# A nanobody against a mycobacterial SseB-domain protein

A surface that mixes hydrophobic side chains with charged ones and exposed backbone poses a chemical problem: a binder has to cover the greasy parts without leaving polar groups buried and unpaired. The site in this study, on an SseB protein N-terminal domain-containing protein from Mycobacteriaceae, was such a surface. All structures and binding changes below were computed, reflecting a model's assessment of each interface and no measurement.

Target sequence: MKVFYSTPFGDTKDGRQKVFLLERDGVRYVPVFRSLDSMKAFYERMNRAAYMVLEGDVKTVMDTNRSIELMRSTGIVIDPCGDDPVEIPPTA

Starting nanobody: QVQLQESGGGLVQPGSSLRLSCAASGFTFSSYYMHWVRQAPGKGPEWVSIISSNGSSTNYATSVKGRFSISRDNPSKTLYLQMNSLRPEDSAVYYCARNQYPYTPPDSPGGFMAYRGQGTQVTVSS

The predicted pose of the binder on its target:
């Protein structure tokens, strides 16, 4: 499955540095999106300034999380603000 | 339809405690983060606290941290706010609110807040 995503670290339009992750019940998730429109709407709601548009699959995003110490306990959620979110838990 | 009904407010002296309740219906209560928000006369709404869907994680506004405690009972579909060491500045209408989505931004806990009840008045007067 092809997904759109960005890096989790970035800035808001008013200049605050922020980690653009989501949380559910104590677990953090990288948001990824089935469509570019969904991604743009999400980051507009989060007031994110500039961001990269990356394309890949869930495996690539998980491999990236594992390569970053702060992200190793972070899962993935596909379309977290949509009608059919898919949650992928972090791997031990 | 999402329905939220707050209760337990009243007139108390500084230093007193109060426990607010919020009865929820019309949605799967255990699937959503819940919030408390307050609004004093002539001011905008102020986010107070958030609790995760299973109750395992909480966060508070700096102004109430250490004095207020949010909790929930999922079987009875009830949200609570225990308010200790009340101050005149805590006087407001208190609302419970449901998160719009199951997920929340941890750096902005009130950012996905939606749907609120009618509120309950808390007045702290010396």
């Amino acid at each position: 499955m092809k997904v759109f995503y960005s890096t989790p670290f970035g800035d808001t339009k008013d200049g605050r540095q922020k980690v653009f992750l989501l949380e559910r019940d104590g677990v953090r998730y990288v948001p990824v999106f089935r469509s570019l429109d969904s991604m743009k709407a999400f980051y507009e709601r989060m007031n994110r300034a500039a961001y990269m548009v990356l394309e890949g699959d869930v495996k690539t995003v998980m491999d990236t999380n594992r390569s970053i110490e702060l992200m190793r306990s972070t899962g993935i959620v596909i379309d977290p603000c949509g009608d059919d979110p898919v949650e992928i838990p972090p791997t031990a | 339809q999402v329905q939220l009904q707050e209760s337990g407010g009243g007139l108390v002296q500084p230093g007193s405690s109060l426990r607010l309740s919020c009865a929820a219906s019309g949605f799967t209560f255990s699937s959503y983060y819940m919030h408390w928000v307050r609004q004093a006369p002539g001011k905008g709404p102020e986010w107070v606290s958030i609790i995760s869907s299973n109750g395992s994680s909480t966060n508070y506004a700096t102004s109430v941290k250490g004095r207020f405690s949010i909790s929930r009972d999922n079987p009875s579909k009830t949200l609570y706010l225990q308010m200790n060491s009340l101050r005149p500045e805590d006087s407001a209408v208190y609302y419970c609110a449901r998160n719009q989505y199951p997920y929340t931004p941890p750096d902005s806990p009130g950012g996905f807040m939606a749907y609120r009840g009618q509120g309950t008045q808390v007045t702290v007067s010396s």

Residues are numbered sequentially along each chain, not by an antibody scheme. The site included a target strand bearing Leu22, Glu23 and Arg24, loops bearing Asp25, Pro80 and Cys81, and a helix bearing Arg45 and Met46. The nanobody met it with its three binding loops, CDR1, CDR2 and CDR3. Each variant was made from, and compared with, the best design so far, called the baseline.

## CDR3 against the target's helix and strands

Glutamine in place of Phe112, in CDR3, was predicted to weaken binding greatly. The phenylalanine ring had rested against the target's Leu22, Arg45, Met46 and Cys81, whereas the variant could not be placed on the target with confidence. A polar amide was probably a poor substitute for a ring on this largely hydrophobic patch. The starting design remained the baseline.

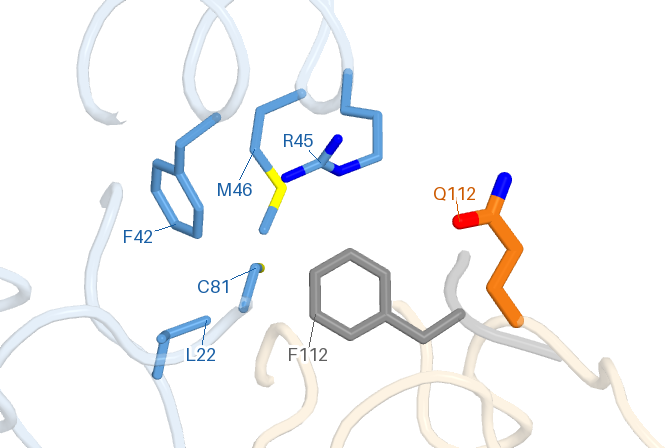
Glutamine (orange) in place of Phe112 (gray), with target residues Leu22, Phe42, Arg45, Met46 and Cys81 in blue. Dashes in these pictures mark polar contacts in a single prediction; the text goes by what most predictions agree on, which may be fewer bonds.

With glycine in place of Ser53 in CDR2 and tryptophan in place of Tyr103 in CDR3, the modelled interface improved. Gly53 kept the backbone hydrogen bond to target Asp25. Trp103 preserved the tyrosine's contacts with target Leu22, Arg24, Tyr29, Val77 and Pro80, still hydrogen-bonded to Glu87, and also reached Pro85. Elsewhere, binder Tyr33 met target Glu23, and the backbone of binder Asp107 bonded to target Lys18. The larger ring may have filled its site better, although this pair could not separate the replacements. Both were carried forward.

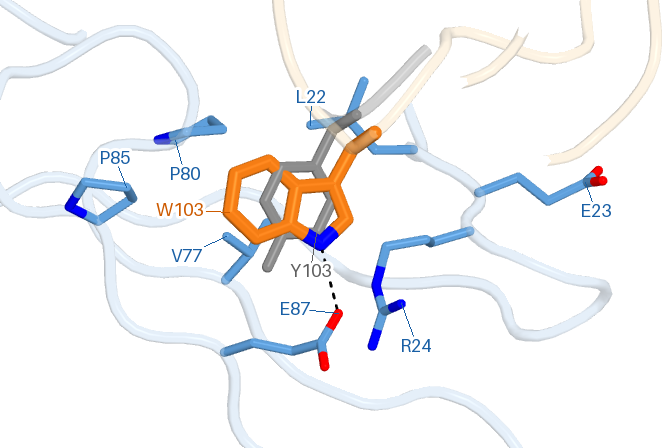
Tryptophan in place of Tyr103, with target residues including Leu22, Val77, Pro80, Pro85 and Glu87.

Valine in place of Pro106, in CDR3, was predicted to strengthen binding and entered the baseline. Proline had touched the target's Leu22 and Glu23. Valine kept these neighbors, added Leu21 and Arg28, and formed a backbone-to-backbone hydrogen bond with Leu21. Proline lacks an amide hydrogen and restricts the chain's shape, so replacing it plausibly let the loop pair more fully with the target strand.

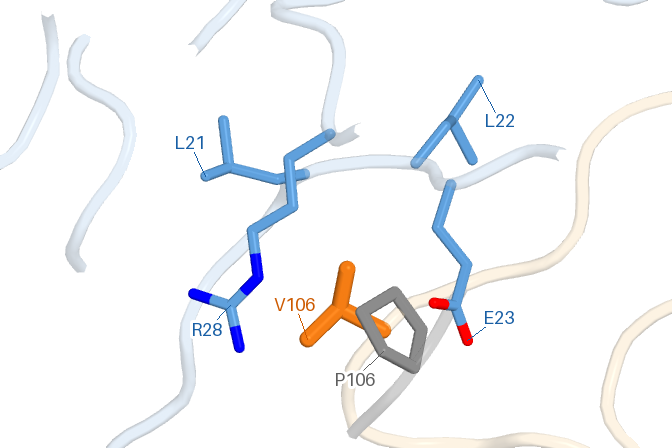
Valine in place of Pro106, with target Leu21, Leu22, Glu23 and Arg28.

A variant with isoleucine in place of Thr104, in CDR3, was predicted to bind more weakly and was dropped. Isoleucine retained both the backbone hydrogen bond and the packing with target Glu23, although binder Tyr33 lost touch with that residue. The contacts explained little, but a small polar side chain may have suited the acidic neighbor better.

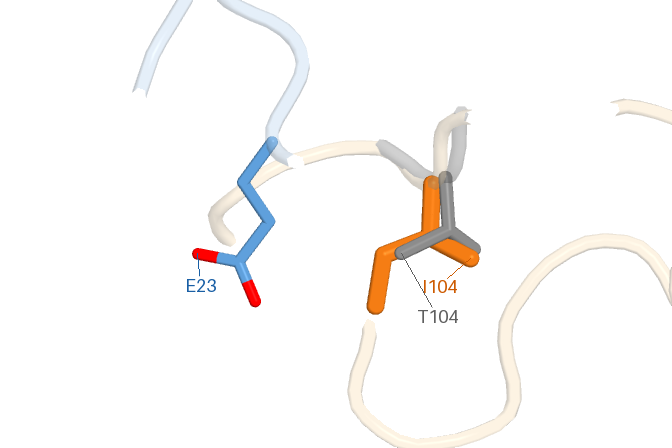
Isoleucine in place of Thr104, with target Glu23.

Combining tyrosine in place of Trp103 with isoleucine in place of Thr104 made the modelled interface deteriorate sharply. Tyrosine still bonded to target Glu87 but lacked the baseline tryptophan's contacts with Glu23 and Pro85, while Ile104 held Glu23 only through the backbone. Binder Gln100 also lost its hydrogen bond to target Arg45, though binder Asp107 gained a salt bridge to target Arg48. Since Ile104 alone had cost less, the comparison suggested that tryptophan itself mattered at position 103.

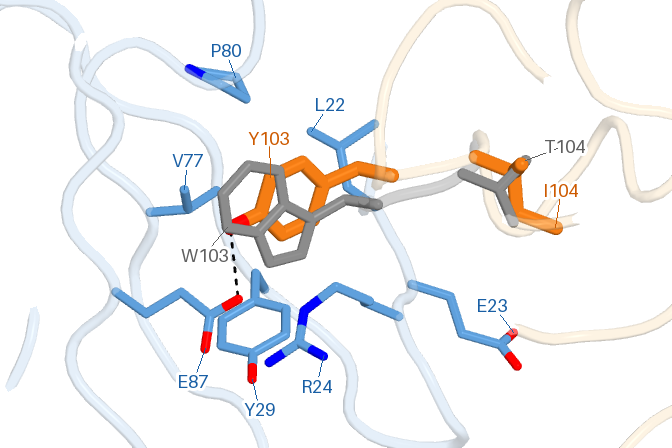
Tyrosine in place of Trp103 and isoleucine in place of Thr104, with target residues including Glu23, Tyr29 and Glu87.

Serine in place of Tyr101 and arginine in place of Trp103, both in CDR3, were together predicted to weaken binding severely. Tyr101 had hydrogen-bonded to target Arg45 and leaned on Cys81, and with both rings gone no reliable binding arrangement emerged. Serine was probably too short, and arginine ill suited to the target's Leu22, Val77 and Pro80, but either could have caused the loss.

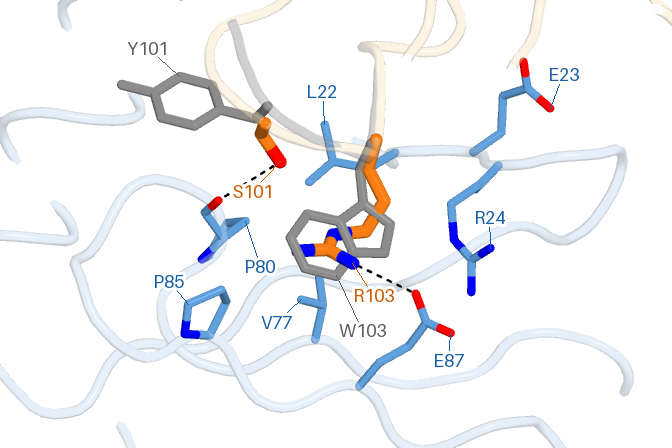
Arginine in place of Trp103 and serine in place of Tyr101, with target residues including Leu22, Val77 and Pro80.

## CDR2 and the ring side chains of CDR3

Arginine in place of Asn54 in CDR2, with glutamate in place of Pro102 in CDR3, left predicted binding about the same. Arg54 kept the packing and backbone hydrogen bond with target Asp25 and added a salt bridge to it. Glu102, like proline, only grazed target Glu23 and Arg24. Salt bridges often barely repay the cost of taking charges out of water, which may have applied here. Neither replacement was kept.

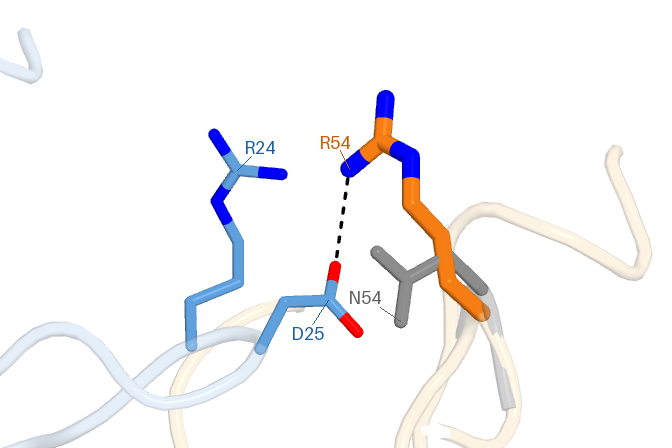
Arginine in place of Asn54, with target Arg24 and Asp25.

With phenylalanine in place of Tyr101 and tyrosine in place of Phe112, the nanobody was predicted to bind much more weakly. Phe101 still touched target Cys81 but had no hydroxyl to offer Arg45. Tyr112 kept Arg45 as a neighbor and lost Leu22, Met46 and Cys81. Removing a hydroxyl from a polar partner and adding one to a greasy patch could each have hurt, in unknown proportions.

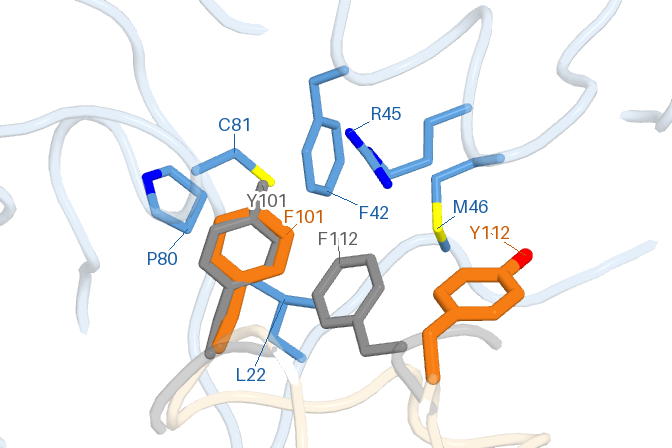
Tyrosine in place of Phe112 and phenylalanine in place of Tyr101, with target residues including Arg45, Met46 and Cys81.

Lysine in place of Ser52 in CDR2, together with phenylalanine in place of Trp103, was predicted to weaken binding greatly. Ser52 had sat against target Asp25, and Trp103 had bonded to Glu87, but the variant's position was too uncertain for contacts to be read. Lysine may have been too bulky, and phenylalanine's ring could not donate the hydrogen bond.

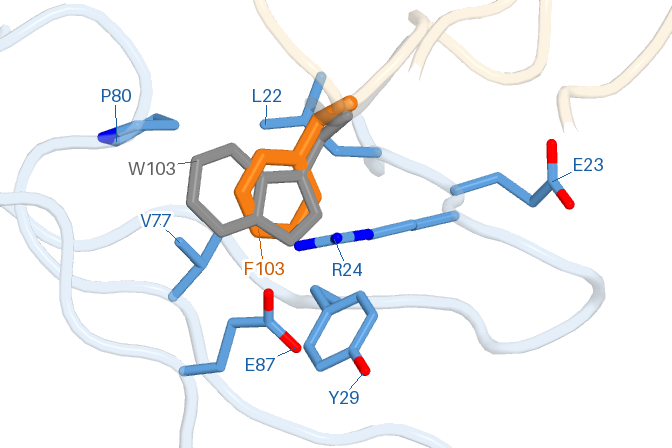
Phenylalanine in place of Trp103, with target residues including Tyr29, Val77 and Glu87.

Isoleucine in place of Trp103 and phenylalanine in place of Pro105, both in CDR3, made the modelled interface deteriorate markedly. Isoleucine still reached target Leu22, Glu23, Tyr29 and Val77, but gave up Arg24, Pro80, Pro85 and the bond to Glu87. Phe105 touched target Leu22 and Met46, as proline had. The lost contacts pointed toward position 103, although removing proline could also have loosened the loop.

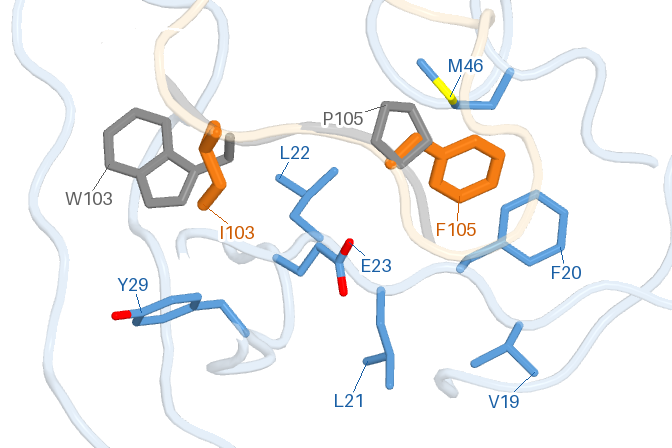
Isoleucine in place of Trp103 and phenylalanine in place of Pro105, with target residues including Leu22, Tyr29 and Met46.

## Around the target strand from Lys18 to Arg24

Aspartate in place of Ser31, in CDR1, made no appreciable difference to predicted binding and was not adopted. Neither residue made lasting contact with the target, so the new charge presumably stayed in water.

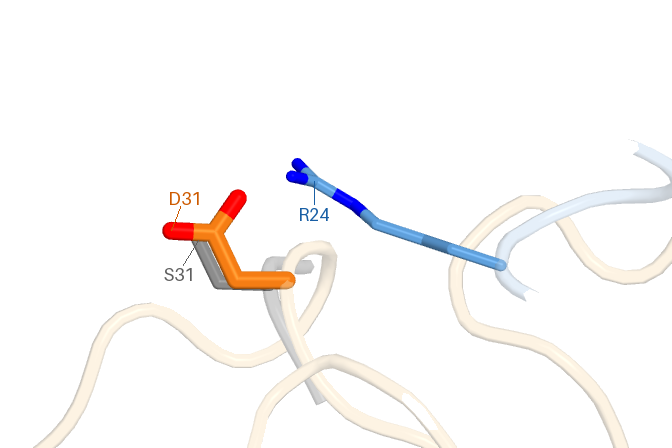
Aspartate in place of Ser31, with target Arg24.

With alanine in place of Pro102, the modelled interface was essentially unchanged, and the baseline stood. Both residues merely brushed target Glu23 and Arg24. CDR3 apparently did not need proline's rigidity at this position.

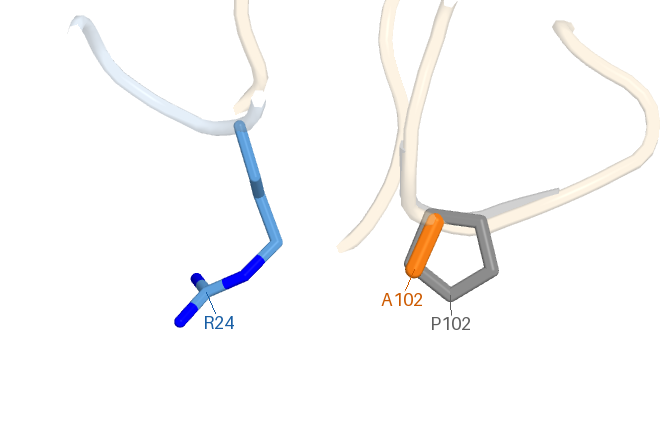
Alanine in place of Pro102, with target Arg24.

A variant with glutamate in place of Asp107, in CDR3, was predicted to bind about as tightly as the baseline. The longer acid still lay against target Lys18 and Val19 and hydrogen-bonded to the Val19 backbone, although its own backbone bond to Lys18 disappeared. Keeping the carboxylate seemed to be enough, and Asp107 stayed.

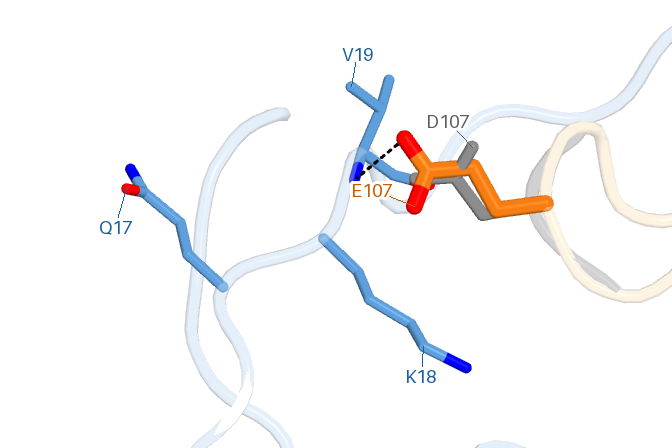
Glutamate in place of Asp107, with target Gln17, Lys18 and Val19.

Isoleucine in place of Tyr101, paired with tyrosine in place of Asp107, was predicted to weaken binding substantially. Ile101 touched target Pro80 and Cys81 but could not hydrogen-bond to Arg45. Tyr107 lay against target Thr12 and Lys18, without the bond to Val19, and binder Phe112 traded target Leu22 for Phe42. The new packing apparently did not compensate for the lost polar contacts.

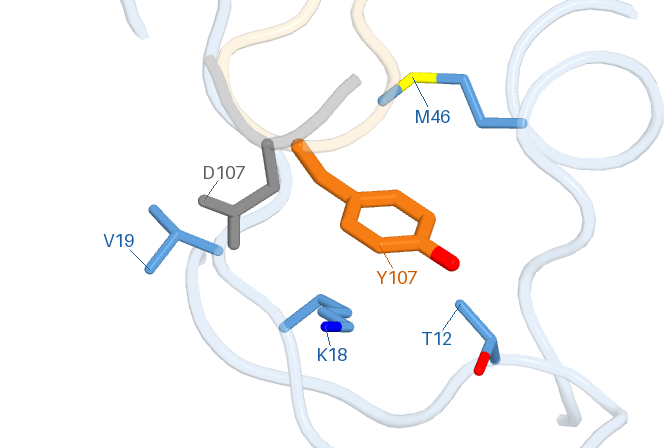
Tyrosine in place of Asp107, with target Thr12, Lys18, Val19 and Met46.

Given tyrosine in place of Thr104 and lysine in place of Phe112, the nanobody was predicted to bind far more weakly. Thr104 had paired with target Glu23 and Phe112 had covered Leu22 and Met46, but this variant yielded no dependable complex. Lysine would bring a positive charge onto a hydrophobic patch beside target Arg45. That reading agreed with the earlier glutamine result, though Tyr104 may have contributed.

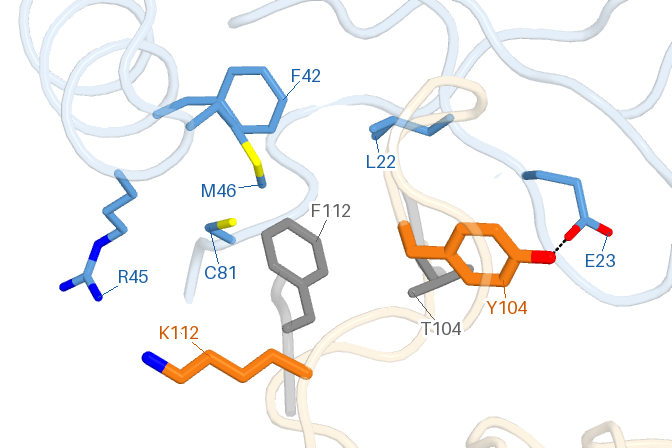
Tyrosine in place of Thr104 and lysine in place of Phe112, with target residues including Leu22, Glu23, Arg45 and Met46.

## CDR1 and the flanks of CDR3

Arginine in place of Tyr33 in CDR1, along with serine in place of Tyr101, caused the modelled interface to deteriorate severely. Tyr33 had lain against target Glu23 and Arg24 and bonded to the Asp25 backbone, while Tyr101 had held Arg45. The variant could not be positioned reliably, perhaps because each replacement removed a ring that combined packing with hydrogen bonding.

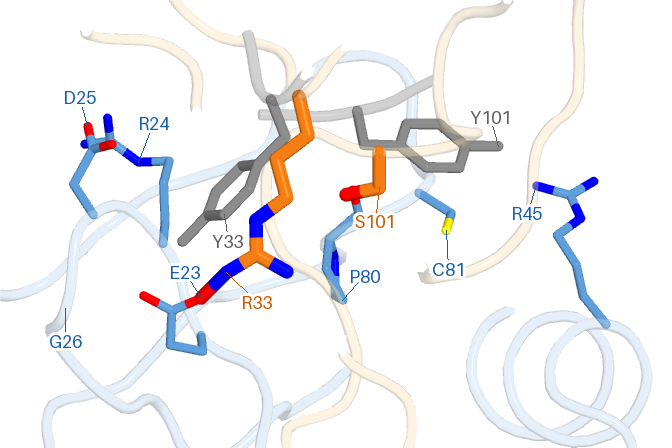
Arginine in place of Tyr33 and serine in place of Tyr101, with target residues including Arg24, Asp25, Arg45 and Cys81.

Methionine in place of Tyr101, with no other change, was predicted to weaken binding greatly. Methionine spread across target Leu22, Phe42, Pro80 and Cys81 but made no hydrogen bond to Arg45. Binder Phe112 again exchanged Leu22 for Phe42, and binder Gly53 and Asn54 lost their bonds to target Asp25. This variant isolated the importance of Tyr101, and suggested that its ring and hydroxyl seated the nanobody in a way that broader hydrophobic contact could not.

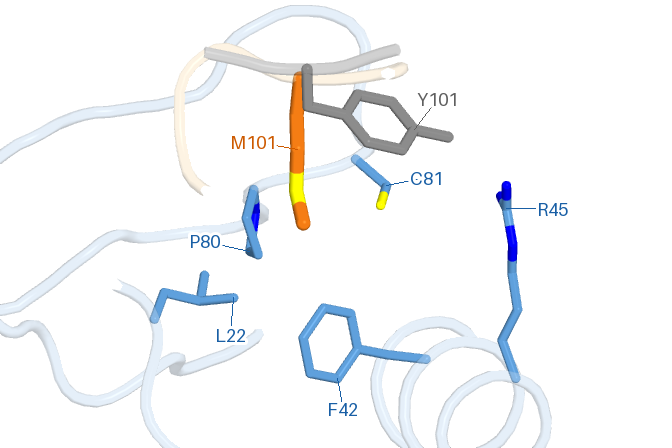
Methionine in place of Tyr101, with target Leu22, Phe42, Arg45, Pro80 and Cys81.

With aspartate in place of Ser31 and lysine in place of Pro102, the nanobody was predicted to bind more tightly, and both replacements joined the baseline. The contacts did not explain this: Asp31 had no steady partner, Lys102 only skimmed target Glu23 and Arg24, and binder Trp103 lost touch with Glu23. Asp31 alone had been neutral, which implicated lysine, by itself or in combination. Longer-range attraction to Glu23 was one possibility, consistent with the lack of gain in variants carrying alanine or glutamate there.

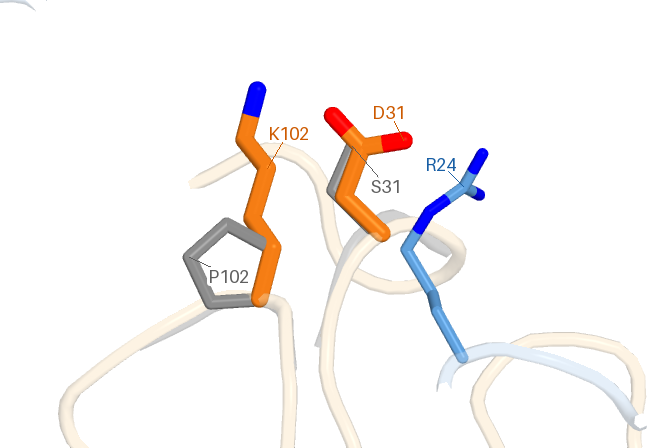
Lysine in place of Pro102 and aspartate in place of Ser31, with target Arg24.

Tryptophan in place of Tyr101 and phenylalanine in place of Gly111, both in CDR3, were predicted to weaken binding sharply and were not kept. Tyr101 had bonded to target Arg45, which Gly111 scarcely reached, and the variant gave no trustworthy placement. The added bulk may have crowded the target helix, or the loop may have needed glycine's flexibility.

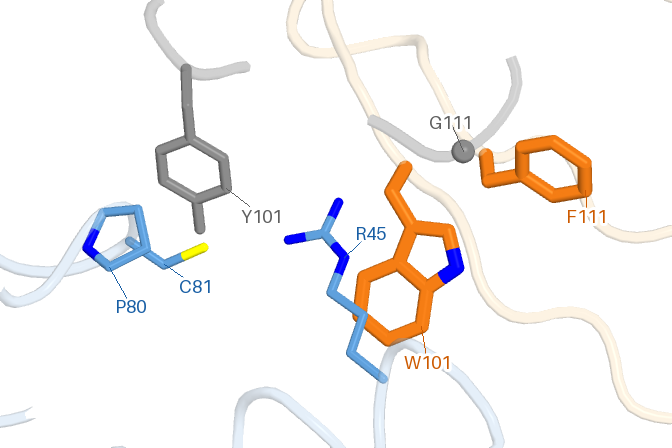
Tryptophan in place of Tyr101 and phenylalanine in place of Gly111, laid onto the earlier design's pose, with target Arg45, Pro80 and Cys81.

## The interface as a whole

The best design carried Asp31, Gly53, Lys102, Trp103 and Val106. Its interface was modelled with confidence, and it was predicted to bind far more tightly than the starting nanobody.

Final nanobody: QVQLQESGGGLVQPGSSLRLSCAASGFTFSDYYMHWVRQAPGKGPEWVSIISGNGSSTNYATSVKGRFSISRDNPSKTLYLQMNSLRPEDSAVYYCARNQYKWTPVDSPGGFMAYRGQGTQVTVSS

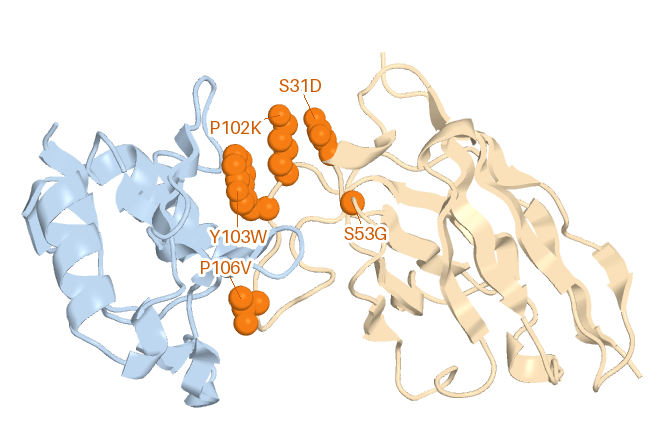
The final complex, with the target in pale blue, the binder in pale orange and side chains that differ from the start as orange spheres.

The predictions favored an interface carried by the aromatic residues of CDR3, each with its own chemistry. Binder position 103 did best with tryptophan, broad enough to span target Leu22, Tyr29, Val77, Pro80 and Pro85 while donating a hydrogen bond to Glu87. Position 101 favored tyrosine, whose hydroxyl reached target Arg45, and position 112 favored a nonpolar phenylalanine against target Leu22, Met46 and Cys81.

Around that core, the predictions favored backbone pairing with the target strand through binder Thr104 and Val106, and either acidic side chain at position 107 beside target Lys18 and Val19. Binder Tyr33, Gly53 and Asn54 held target Asp25. Binder positions 31 and 102 tolerated change, with aspartate and lysine the preferred pair. The changes to avoid, by these predictions, were isoleucine at 104, a smaller or charged side chain at 103, polarity at 112, and trading the hydrogen-bonding ring of Tyr101 for more hydrophobic contact.